Designing a nanobody against CutB

The target is the glyceraldehyde dehydrogenase medium chain (CutB) of Sulfolobus acidocaldarius.

Target sequence: MYPPEFSYVRAESLQEALKFLEGNDNTRPLAGGQSLIPMLKLRVLSPDYILDINRLNELNYVKTSLNGVSIGALTRYHDILSNDIVKSKVPLMHHATRTIGDMQVRNMGTIGGAISNADPASDMPVVLTALNATIILSSASGSRSVKALDFFKGPFTTDTNKGELVTQIEVPVLDGYKTVYKKVVRRAGDYALASVALAIKLKGNEIEDIKLAYGGVHDKPFRAMEVEKNVIGKKLNDDLVKDIASKVSSQINPPSDHRGSSWYRREVVKVLTMKAFKEVA

Starting nanobody, numbered sequentially along the chain: QVQLVESGGGVVQPGRSLRLSCAASGFTFDDYYMGWYRQAPGKQRELVAYIYGSSGSTYYADSVKGRFTISRDNSKNTMYLQMNSLKPEDTAVYYCARGDWSLEDYFDYWGQGTQVTVSS

Co-folded model of the target and the binder:
């Protein structure tokens, strides 16, 4: 049988796109190539309109800002990976972007498309959750900010309201932090079985601050906030890392699928956690 | 062997309720998210709702939000769909499905379906 019919519309400016979204219910923005196709295949999103925003060059940028780095929602992964500002100021994002697919996938994927799709196994939502980045949502009537911790609501579900479009991501610069991103995949370039994003600031061997997030092992990016609070002020050593790994493994809610069982993902999380801390120690 | 068996379909008048059940076997039910799909004559199969593992996170299609409730009882390996305020456009074969995020369709096993008909 046919897929549901929809109309394709291309916007030439942000104002045009936002006005279209305000006036036309059941519209799905298209950003990049591949990140929106799975949602259409789920058929849960049977839009009347596909609004192609790929020509909105005003949303394609990486700039320094007062409190961090501003990234336009249509910035391609390839451009993020090769960007000197991201490489120097947000190395966690740079490293995670390197793990995303092959060059053709990175050329077509956008940061805004990835976080709007909100696949639980996706890399960028994990990074943004670890950094608690600010996500800017624009509509015809104005804009609002949402923290990454409040933006991802569940599998393929975000805090985006009717008529809103993700237009910018603000990422903090964490001076003095060591960062690492690791994931386990079944095949190179696949979605993660499990992933970890770690940012840690040490005073000597004492934990001054820590940000710890996981992907592929919960219904949305999991931020281990209770564990983070409990380890502030403690000395980083092998026994503490084992305790962290065990506690995180008990707090996640990993699925079973053909990539791996729930039990296997809990074990992978323990190993990933220990490897991440070893790299920053 | 994975088996998913739907029950509870039938013919009802508009505005009435039905409760569908999906009995699952052959896998660790608690570990999988589960979904209900439906297919009306001449139309593509569409996702109605899904429910994530033990945490209970749920998703509903806009057409059923506020009227349908998905739930699961992991002790009985059973998923449910409570369908209230039924409309003629809810007429379809309803399928139970087991979730797999790595697949293109995000579900790997399907039941045989149960017919729901809403008519005067």
């Amino acid at each position: 049988m046919y897929p549901p019919e929809f109309s394709y519309v291309r916007a030439e400016s942000l104002q045009e796109a936002l006005k279209f979204l305000e006036g036309n219910d059941n519209t799905r923005p298209l950003a990049g190539g591949q990140s929106l196709i799975p949602m259409l295949k789920l058929r849960v999103l049977s839009p009347d309109y596909i609004l192609d925003i790929n020509r909105l060059n005003e949303l394609n940028y990486v700039k320094t800002s007062l409190n961090g780095v501003s990234i336009g929602a249509l910035t391609r992964y390839h451009d993020i990976l090769s960007n000197d500002i991201v490489k120097s100021k947000v190395p966690l994002m740079h490293h995670a972007t390197r793990t995303i697919g092959d060059m053709q996938v990175r050329n077509m994927g956008t940061i805004g498309g990835a976080i709007s799709n909100a696949d639980p196994a996706s890399d960028m939502p994990v990074v943004l959750t670890a950094l608690n980045a600010t996500i800017i949502l624009s509509s015809a009537s104005g804009s609002r900010s949402v923290k990454a911790l409040d933006f991802f609501k569940g599998p393929f579900t975000t805090d985006t309201n009717k008529g809103e479009l993700v237009t910018q991501i603000e990422v903090p610069v964490l001076d003095g932090y060591k960062t690492v991103y690791k994931k386990v995949v079944r095949r190179a370039g696949d979605y993660a079985l499990a992933s970890v994003a770690l940012a840690i600031k040490l005073k000597g061997n004492e934990i001054e601050d820590i940000k710890l997030a996981y992907g592929g092992v919960h219904d949305k990016p999991f931020r281990a906030m209770e564990v983070e609070k409990n380890v502030i002020g403690k000395k980083l050593n092998d026994d503490l890392v084992k305790d962290i790994a065990s506690k995180v493994s008990s707090q996640i809610n990993p699925p079973s699928d053909h990539r791996g069982s729930s039990w296997y993902r809990r074990e992978v999380v323990k190993v990933l956690t220990m490897k991440a801390f070893k790299e920053v120690a | 062997q994975v088996q998913l068996v739907e029950s509870g379909g039938g013919v009802v008048q508009p505005g009435r309720s039905l409760r569908l059940s999906c009995a699952a076997s052959g896998f660790t039910f608690d570990d999988y998210y589960m979904g209900w799909y439906r297919q009306a004559p001449g139309k593509q199969r569409e996702l109605v709702a899904y429910i994530y593992g033990s945490s209970g996170s749920t998703y509903y299609a806009d057409s059923v939000k506020g009227r349908f409730t998905i739930s699961r009882d992991n002790s009985k390996n059973t998923m449910y769909l409570q369908m209230n305020s039924l409309k003629p456009e809810d007429t379809a074969v309803y399928y139970c499905a087991r979730g797999d995020w790595s697949l293109e369709d995000y579900f790997d096993y399907w039941g045989q379906g149960t017919q729901v008909t809403v008519s005067s």

All structures and binding effects here are computed predictions, not measurements.

Should I expect mutating aspartate 30 to serine, leucine 103 to glutamate and glutamate 104 to phenylalanine to boost binding? Of these nanobody residues, only Leu103 has a steady contact, with target His258.

Prediction: No, expect a decline, so the starting design remains the baseline. The variant has no reliable modelled pose, leaving the cause unclear.

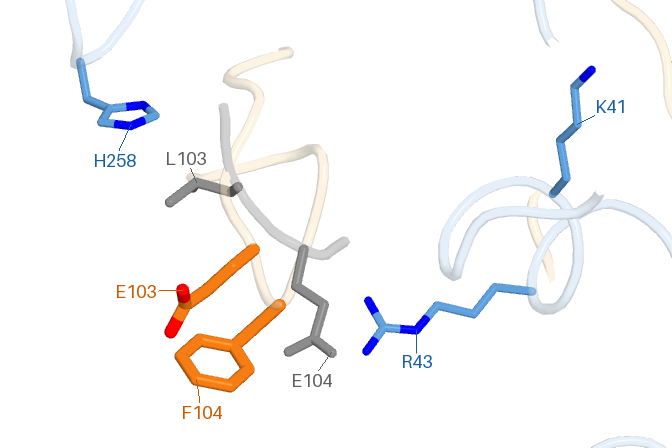
Leucine 103 to glutamate and glutamate 104 to phenylalanine, old side chains gray and new ones orange, with target Lys41, Arg43 and His258 in blue. Dashes in these pictures mark polar contacts in a single prediction; the text follows the consensus of the predictions, so the two can differ.

Rate aspartate 30 to serine, tryptophan 101 to tyrosine and glutamate 104 to proline: helps, hurts, or neutral? Only Trp101, in CDR3, steadily touches the target, at Pro120 and Pro255.

Prediction: Probably hurts, and the baseline stays. The variant's placement is too uncertain for contacts to explain why.

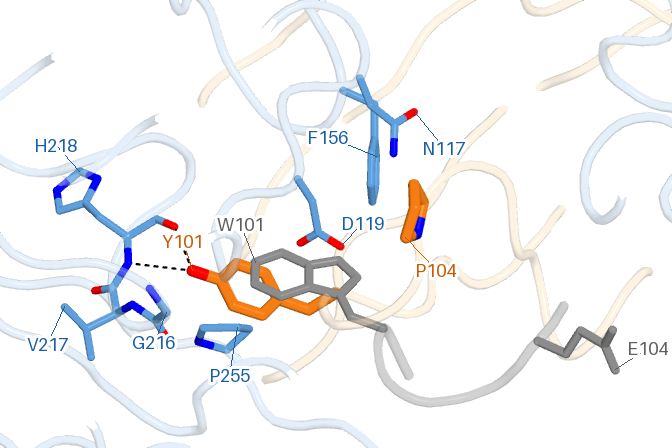
Tryptophan 101 to tyrosine and glutamate 104 to proline, with target Phe156, His218 and Pro255.

Would a variant changing aspartate 30 to serine, tyrosine 50 to tryptophan, serine 54 to asparagine and glutamate 104 to proline outcompete the baseline? In CDR2, Tyr50 rests on target Pro155 and hydrogen-bonds to its backbone, while Ser54 bonds to target Asn253.

Prediction: Yes, plausibly it would, and it becomes the baseline. Ser30 and Trp50 lack steady contacts, while Asn54 and Pro104 merely graze target Asn253 and Leu42, respectively. These contacts do not explain the gain.

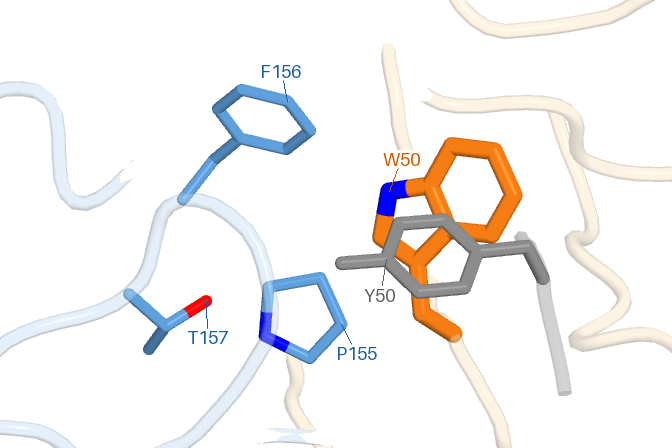
Tyrosine 50 to tryptophan, with target Pro155, Phe156 and Thr157.

Should I expect a boost from glycine 53 to proline, asparagine 54 to serine and serine 55 to glycine? All three CDR2 residues brush target Asn253, and Ser55 also grazes target Asp219.

Prediction: Yes, a slight boost is likely, and all three carry forward. Pro53 settles against target Pro255 and the pose shifts. Nanobody Tyr52 gains a hydrogen bond to the backbone of target Asp219, while nanobody Trp101 leaves its earlier partners. Proline may help by stiffening the loop, but its effect is not isolated.

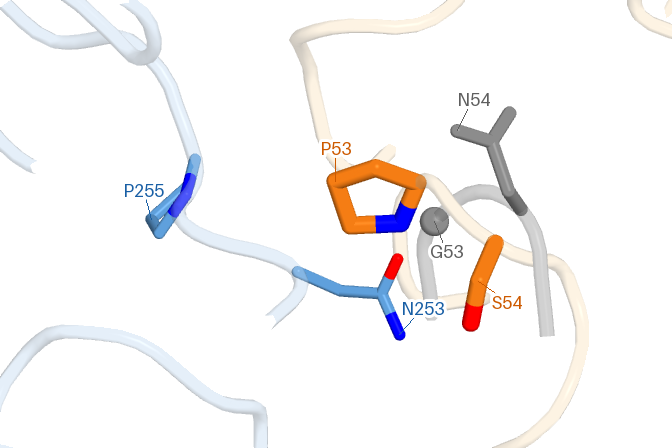
Glycine 53 to proline and asparagine 54 to serine, with target Asn253 and Pro255.

Rate tyrosine 59 to tryptophan with tryptophan 101 to leucine: helps, hurts, or neutral? Tyr59, in CDR2, lies against target Leu40 and Lys41, and Trp101 now meets target Leu40, Pro155 and Phe156.

Prediction: Neutral, so neither is kept. Trp59 retains target Leu40, and Leu101 retains target Pro155 and Phe156, suggesting that a smaller hydrophobic side chain can cover that patch.

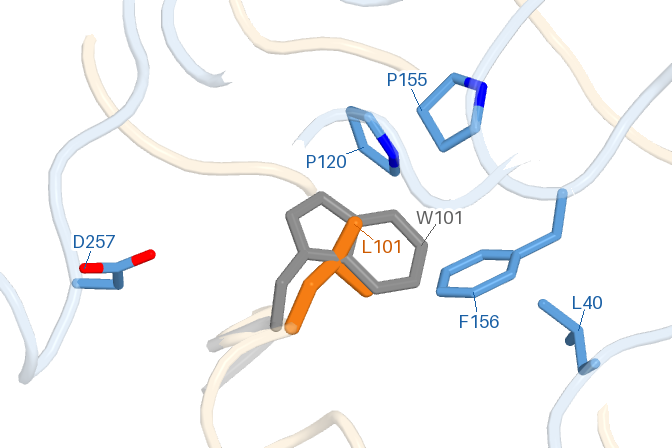
Tryptophan 101 to leucine, with target Leu40, Pro155 and Phe156.

Would the tyrosine 33 to histidine variant outcompete the baseline? This CDR1 tyrosine currently has no steady target contact.

Prediction: Plausibly not; they look evenly matched, and tyrosine stays. His33 finds no partner either, which may be why little changes.

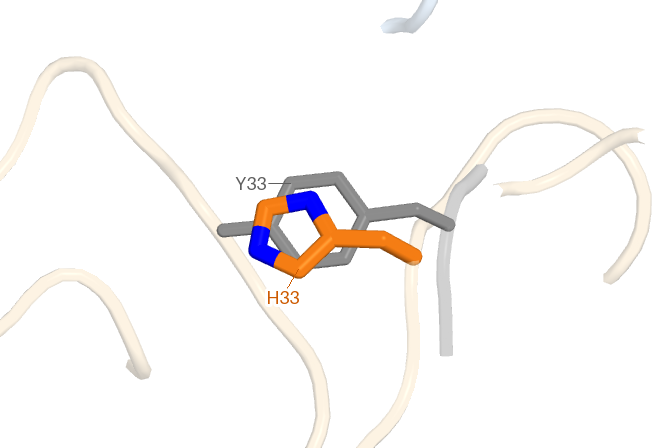
Tyrosine 33 to histidine, with no target residue close enough to draw.

Should I expect aspartate 105 to serine and tyrosine 106 to phenylalanine to boost binding? In CDR3, Asp105 forms a salt bridge with target Arg43, and Tyr106 leans on target Arg43 and Phe156.

Prediction: Yes, a boost is likely, and both join the baseline. Ser105 gives up the salt bridge and only skims target Leu42, while Phe106 sits against target Val44 and Phe156. A ring without a hydroxyl may suit these nonpolar neighbors better, though either mutation could contribute.

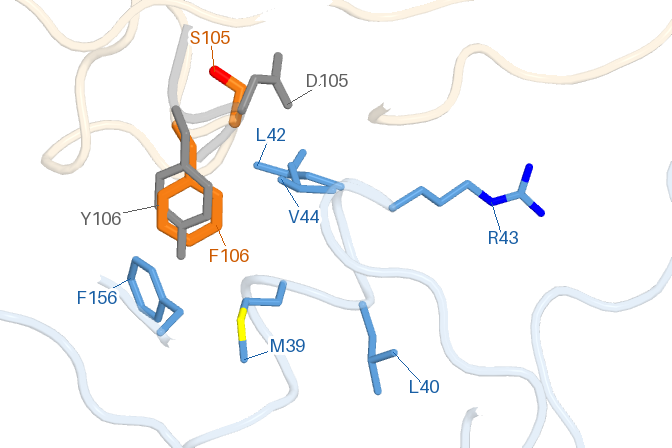
Aspartate 105 to serine and tyrosine 106 to phenylalanine, with target Arg43, Val44 and Phe156.

Rate proline 53 to isoleucine, serine 102 to glutamate and leucine 103 to glutamine: helps, hurts, or neutral? Pro53 touches target Pro255. In CDR3, Ser102 hydrogen-bonds to target His258 and contacts target Arg259, while Leu103 rests on that histidine.

Prediction: Hurts, so the baseline stands. Ile53 adds contact with target Asn253. Glu102 forms a salt bridge with target Arg259 but loses the histidine hydrogen bond and approaches the target's negatively charged Asp257, while Gln103 scarcely reaches the histidine. Repulsion and lost contacts may outweigh the new bridge.

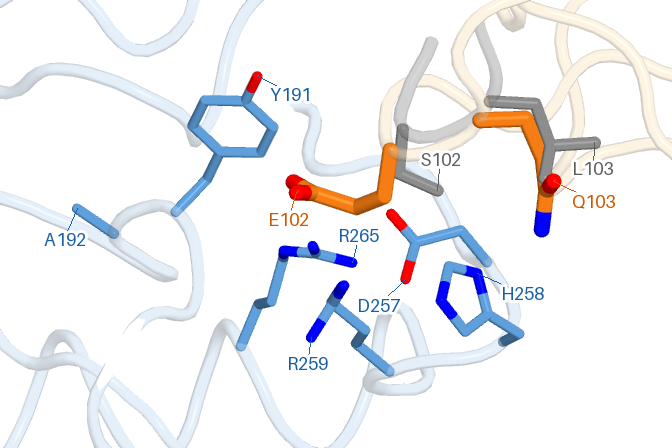
Serine 102 to glutamate and leucine 103 to glutamine, with target Asp257, His258 and Arg259.

Would a variant changing tryptophan 101 to leucine and phenylalanine 106 to tryptophan outcompete the baseline? Trp101 currently touches target Pro120 and Phe156, and Phe106 touches target Val44 and Phe156.

Prediction: Plausibly not; they look evenly matched, and the baseline holds. Leu101 covers target Pro155 and Phe156, and Trp106 keeps phenylalanine's partners. Both positions seem to tolerate hydrophobic side chains of different sizes.

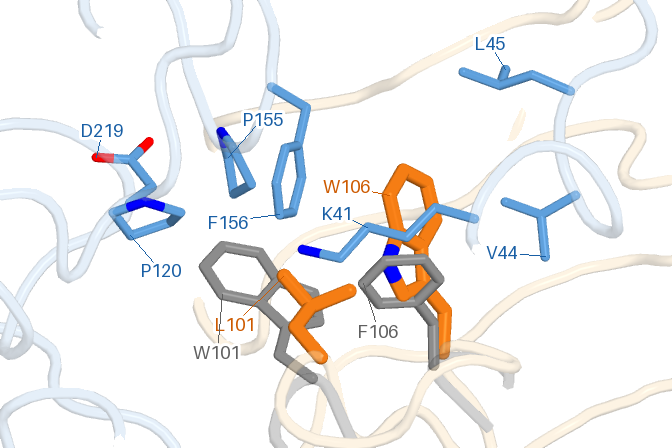
Tryptophan 101 to leucine and phenylalanine 106 to tryptophan, with target Val44, Pro155 and Phe156.

Should I expect a boost from aspartate 31 to serine, proline 104 to methionine and serine 105 to valine? Asp31, in CDR1, hydrogen-bonds to target Ser256 and touches target Ser262. Pro104 rests on target Leu42, which Ser105 grazes.

Prediction: No, expect a decline; none is kept. Ser31 preserves the hydrogen bonds but loses target Ser262. Met104 reaches target Phe156, and Val105 meets target Leu42 and Val44. They may disturb CDR3, since Leu103 loses target His258 and Phe106 loses target Val44.

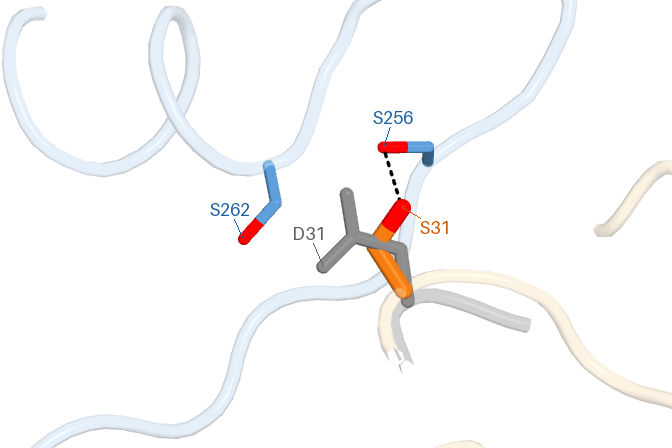
Aspartate 31 to serine, with target Ser256 and Ser262.

Rate glycine 99 to serine, serine 105 to aspartate and phenylalanine 106 to tyrosine: helps, hurts, or neutral? In CDR3, Gly99 has no steady partner, Ser105 skims target Leu42, and Phe106 contacts target Val44 and Phe156.

Prediction: Hurts, leaving the baseline unchanged. Ser99 gains no contact, Asp105 only brushes target Arg43, and Tyr106 trades both partners for target Leu40. Leaving that nonpolar patch is a plausible cause.

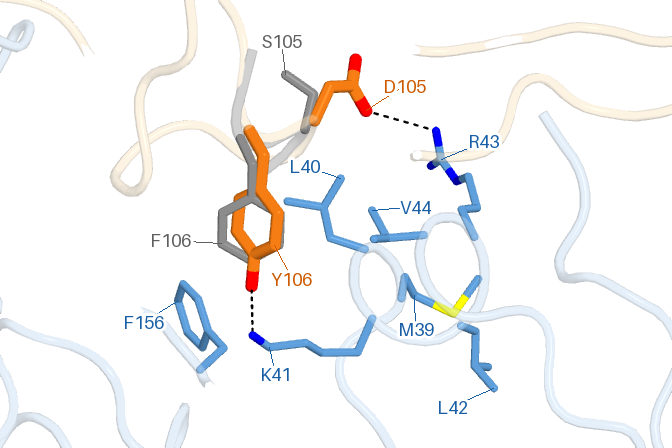
Serine 105 to aspartate and phenylalanine 106 to tyrosine, with target Leu40, Arg43, Val44 and Phe156.

Would a variant changing tyrosine 33 to tryptophan, tryptophan 101 to phenylalanine, serine 105 to aspartate and phenylalanine 106 to tryptophan outcompete the baseline? Tyr33 now touches target Pro155 and Pro255, and Ser105 grazes target Leu42. Trp101 and Phe106 share target Phe156 and touch target Pro120 and Val44, respectively.

Prediction: Yes, plausibly by a slight margin, and all four carry forward. Trp33 and Asp105 make little or no contact, but Phe101 covers target Pro155 and Phe156, and Trp106 spans target Met39, Val44 and Phe156. Together, the two rings may fit this hydrophobic surface a little better.

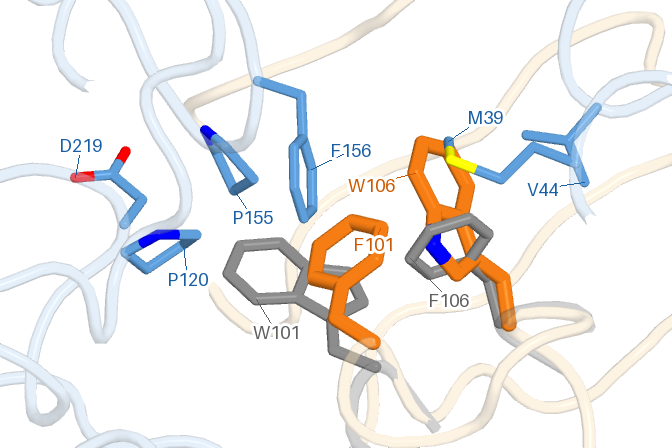
Tryptophan 101 to phenylalanine and phenylalanine 106 to tryptophan, with target Met39, Val44, Pro155 and Phe156.

Should I expect serine 54 to arginine to boost binding? This CDR2 serine only just reaches target Asn253.

Prediction: Yes, a boost is likely, and arginine joins the baseline. It hydrogen-bonds to the target at Asn253, Ser262 and the Pro254 backbone. The backbones of nanobody Pro53 and Ser57 also gain bonds to target Asn253 and Asp219, respectively. Arginine's reach and multiple hydrogen-bond donors apparently outweigh repulsion from nearby target Arg266.

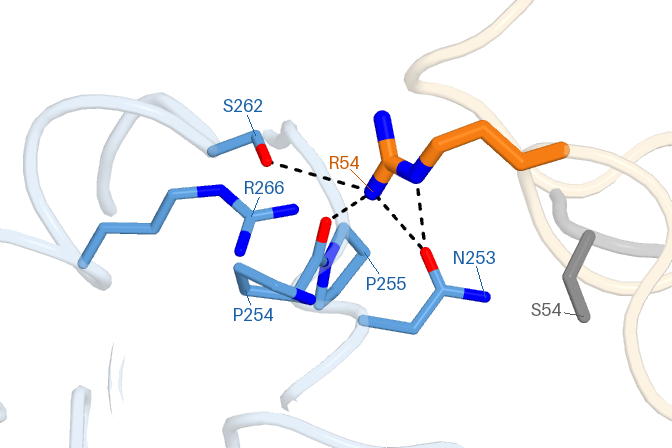
Serine 54 to arginine, with target Asn253, Pro254, Ser262 and Arg266.

Rate tryptophan 33 to tyrosine, arginine 54 to serine and serine 102 to threonine: helps, hurts, or neutral? Trp33 lacks steady contacts, Arg54 makes the bonds just described, and Ser102 bonds to target His258 while touching target Arg259.

Prediction: Hurts, so none is adopted. Tyr33 regains target Pro155 and Pro255, but Ser54 loses arginine's hydrogen bonds, and Thr102 touches target Asp257 and Arg259 without bonding to the histidine. Removing arginine probably contributes, given its predicted benefit alone.

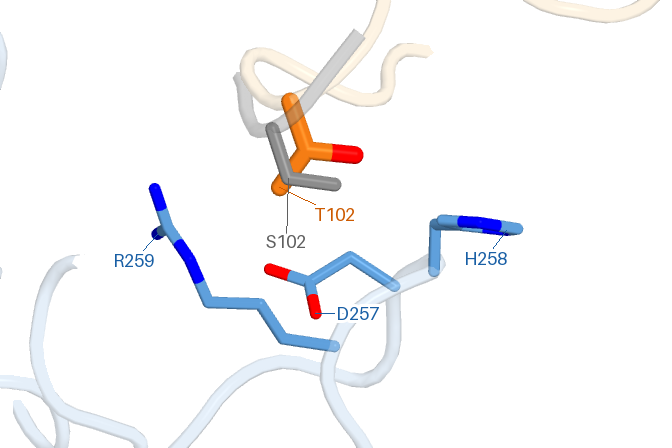
Serine 102 to threonine, with target Asp257, His258 and Arg259.

The best design overall is the serine 54 to arginine variant, predicted to bind far better than the start, with a confidently modelled interface: QVQLVESGGGVVQPGRSLRLSCAASGFTFSDYWMGWYRQAPGKQRELVAWIYPRGGSTYYADSVKGRFTISRDNSKNTMYLQMNSLKPEDTAVYYCARGDFSLPDWFDYWGQGTQVTVSS

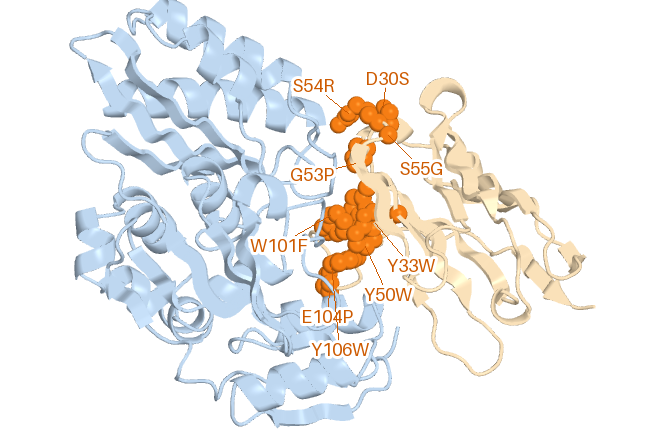
The final complex, target pale blue and nanobody pale orange, with side chains that differ from the start as orange spheres.

The predictions favor a nanobody that combines hydrogen bonding with hydrophobic cover. Along the target's stretch from Asn253 to Ser262, they favor a long hydrogen-bond donor at nanobody position 54, where arginine gives the only gain traced to a single mutation. Nanobody Asp31, Tyr52, Asp100 and Ser102 supply further bonds there, supported by nonpolar contacts from Pro53 and Leu103. Nearby, nanobody Ser57 bonds to target Asp219.

Over target Val44, Pro155 and Phe156, the predictions favor hydrophobic CDR3 side chains: phenylalanine, tryptophan or leucine at 101, and tryptophan or phenylalanine at 106. They lean against tyrosine at 106, polar replacements for Leu103, larger residues at 102, and bulky hydrophobic residues at 104, although each caution comes from variants with several mutations.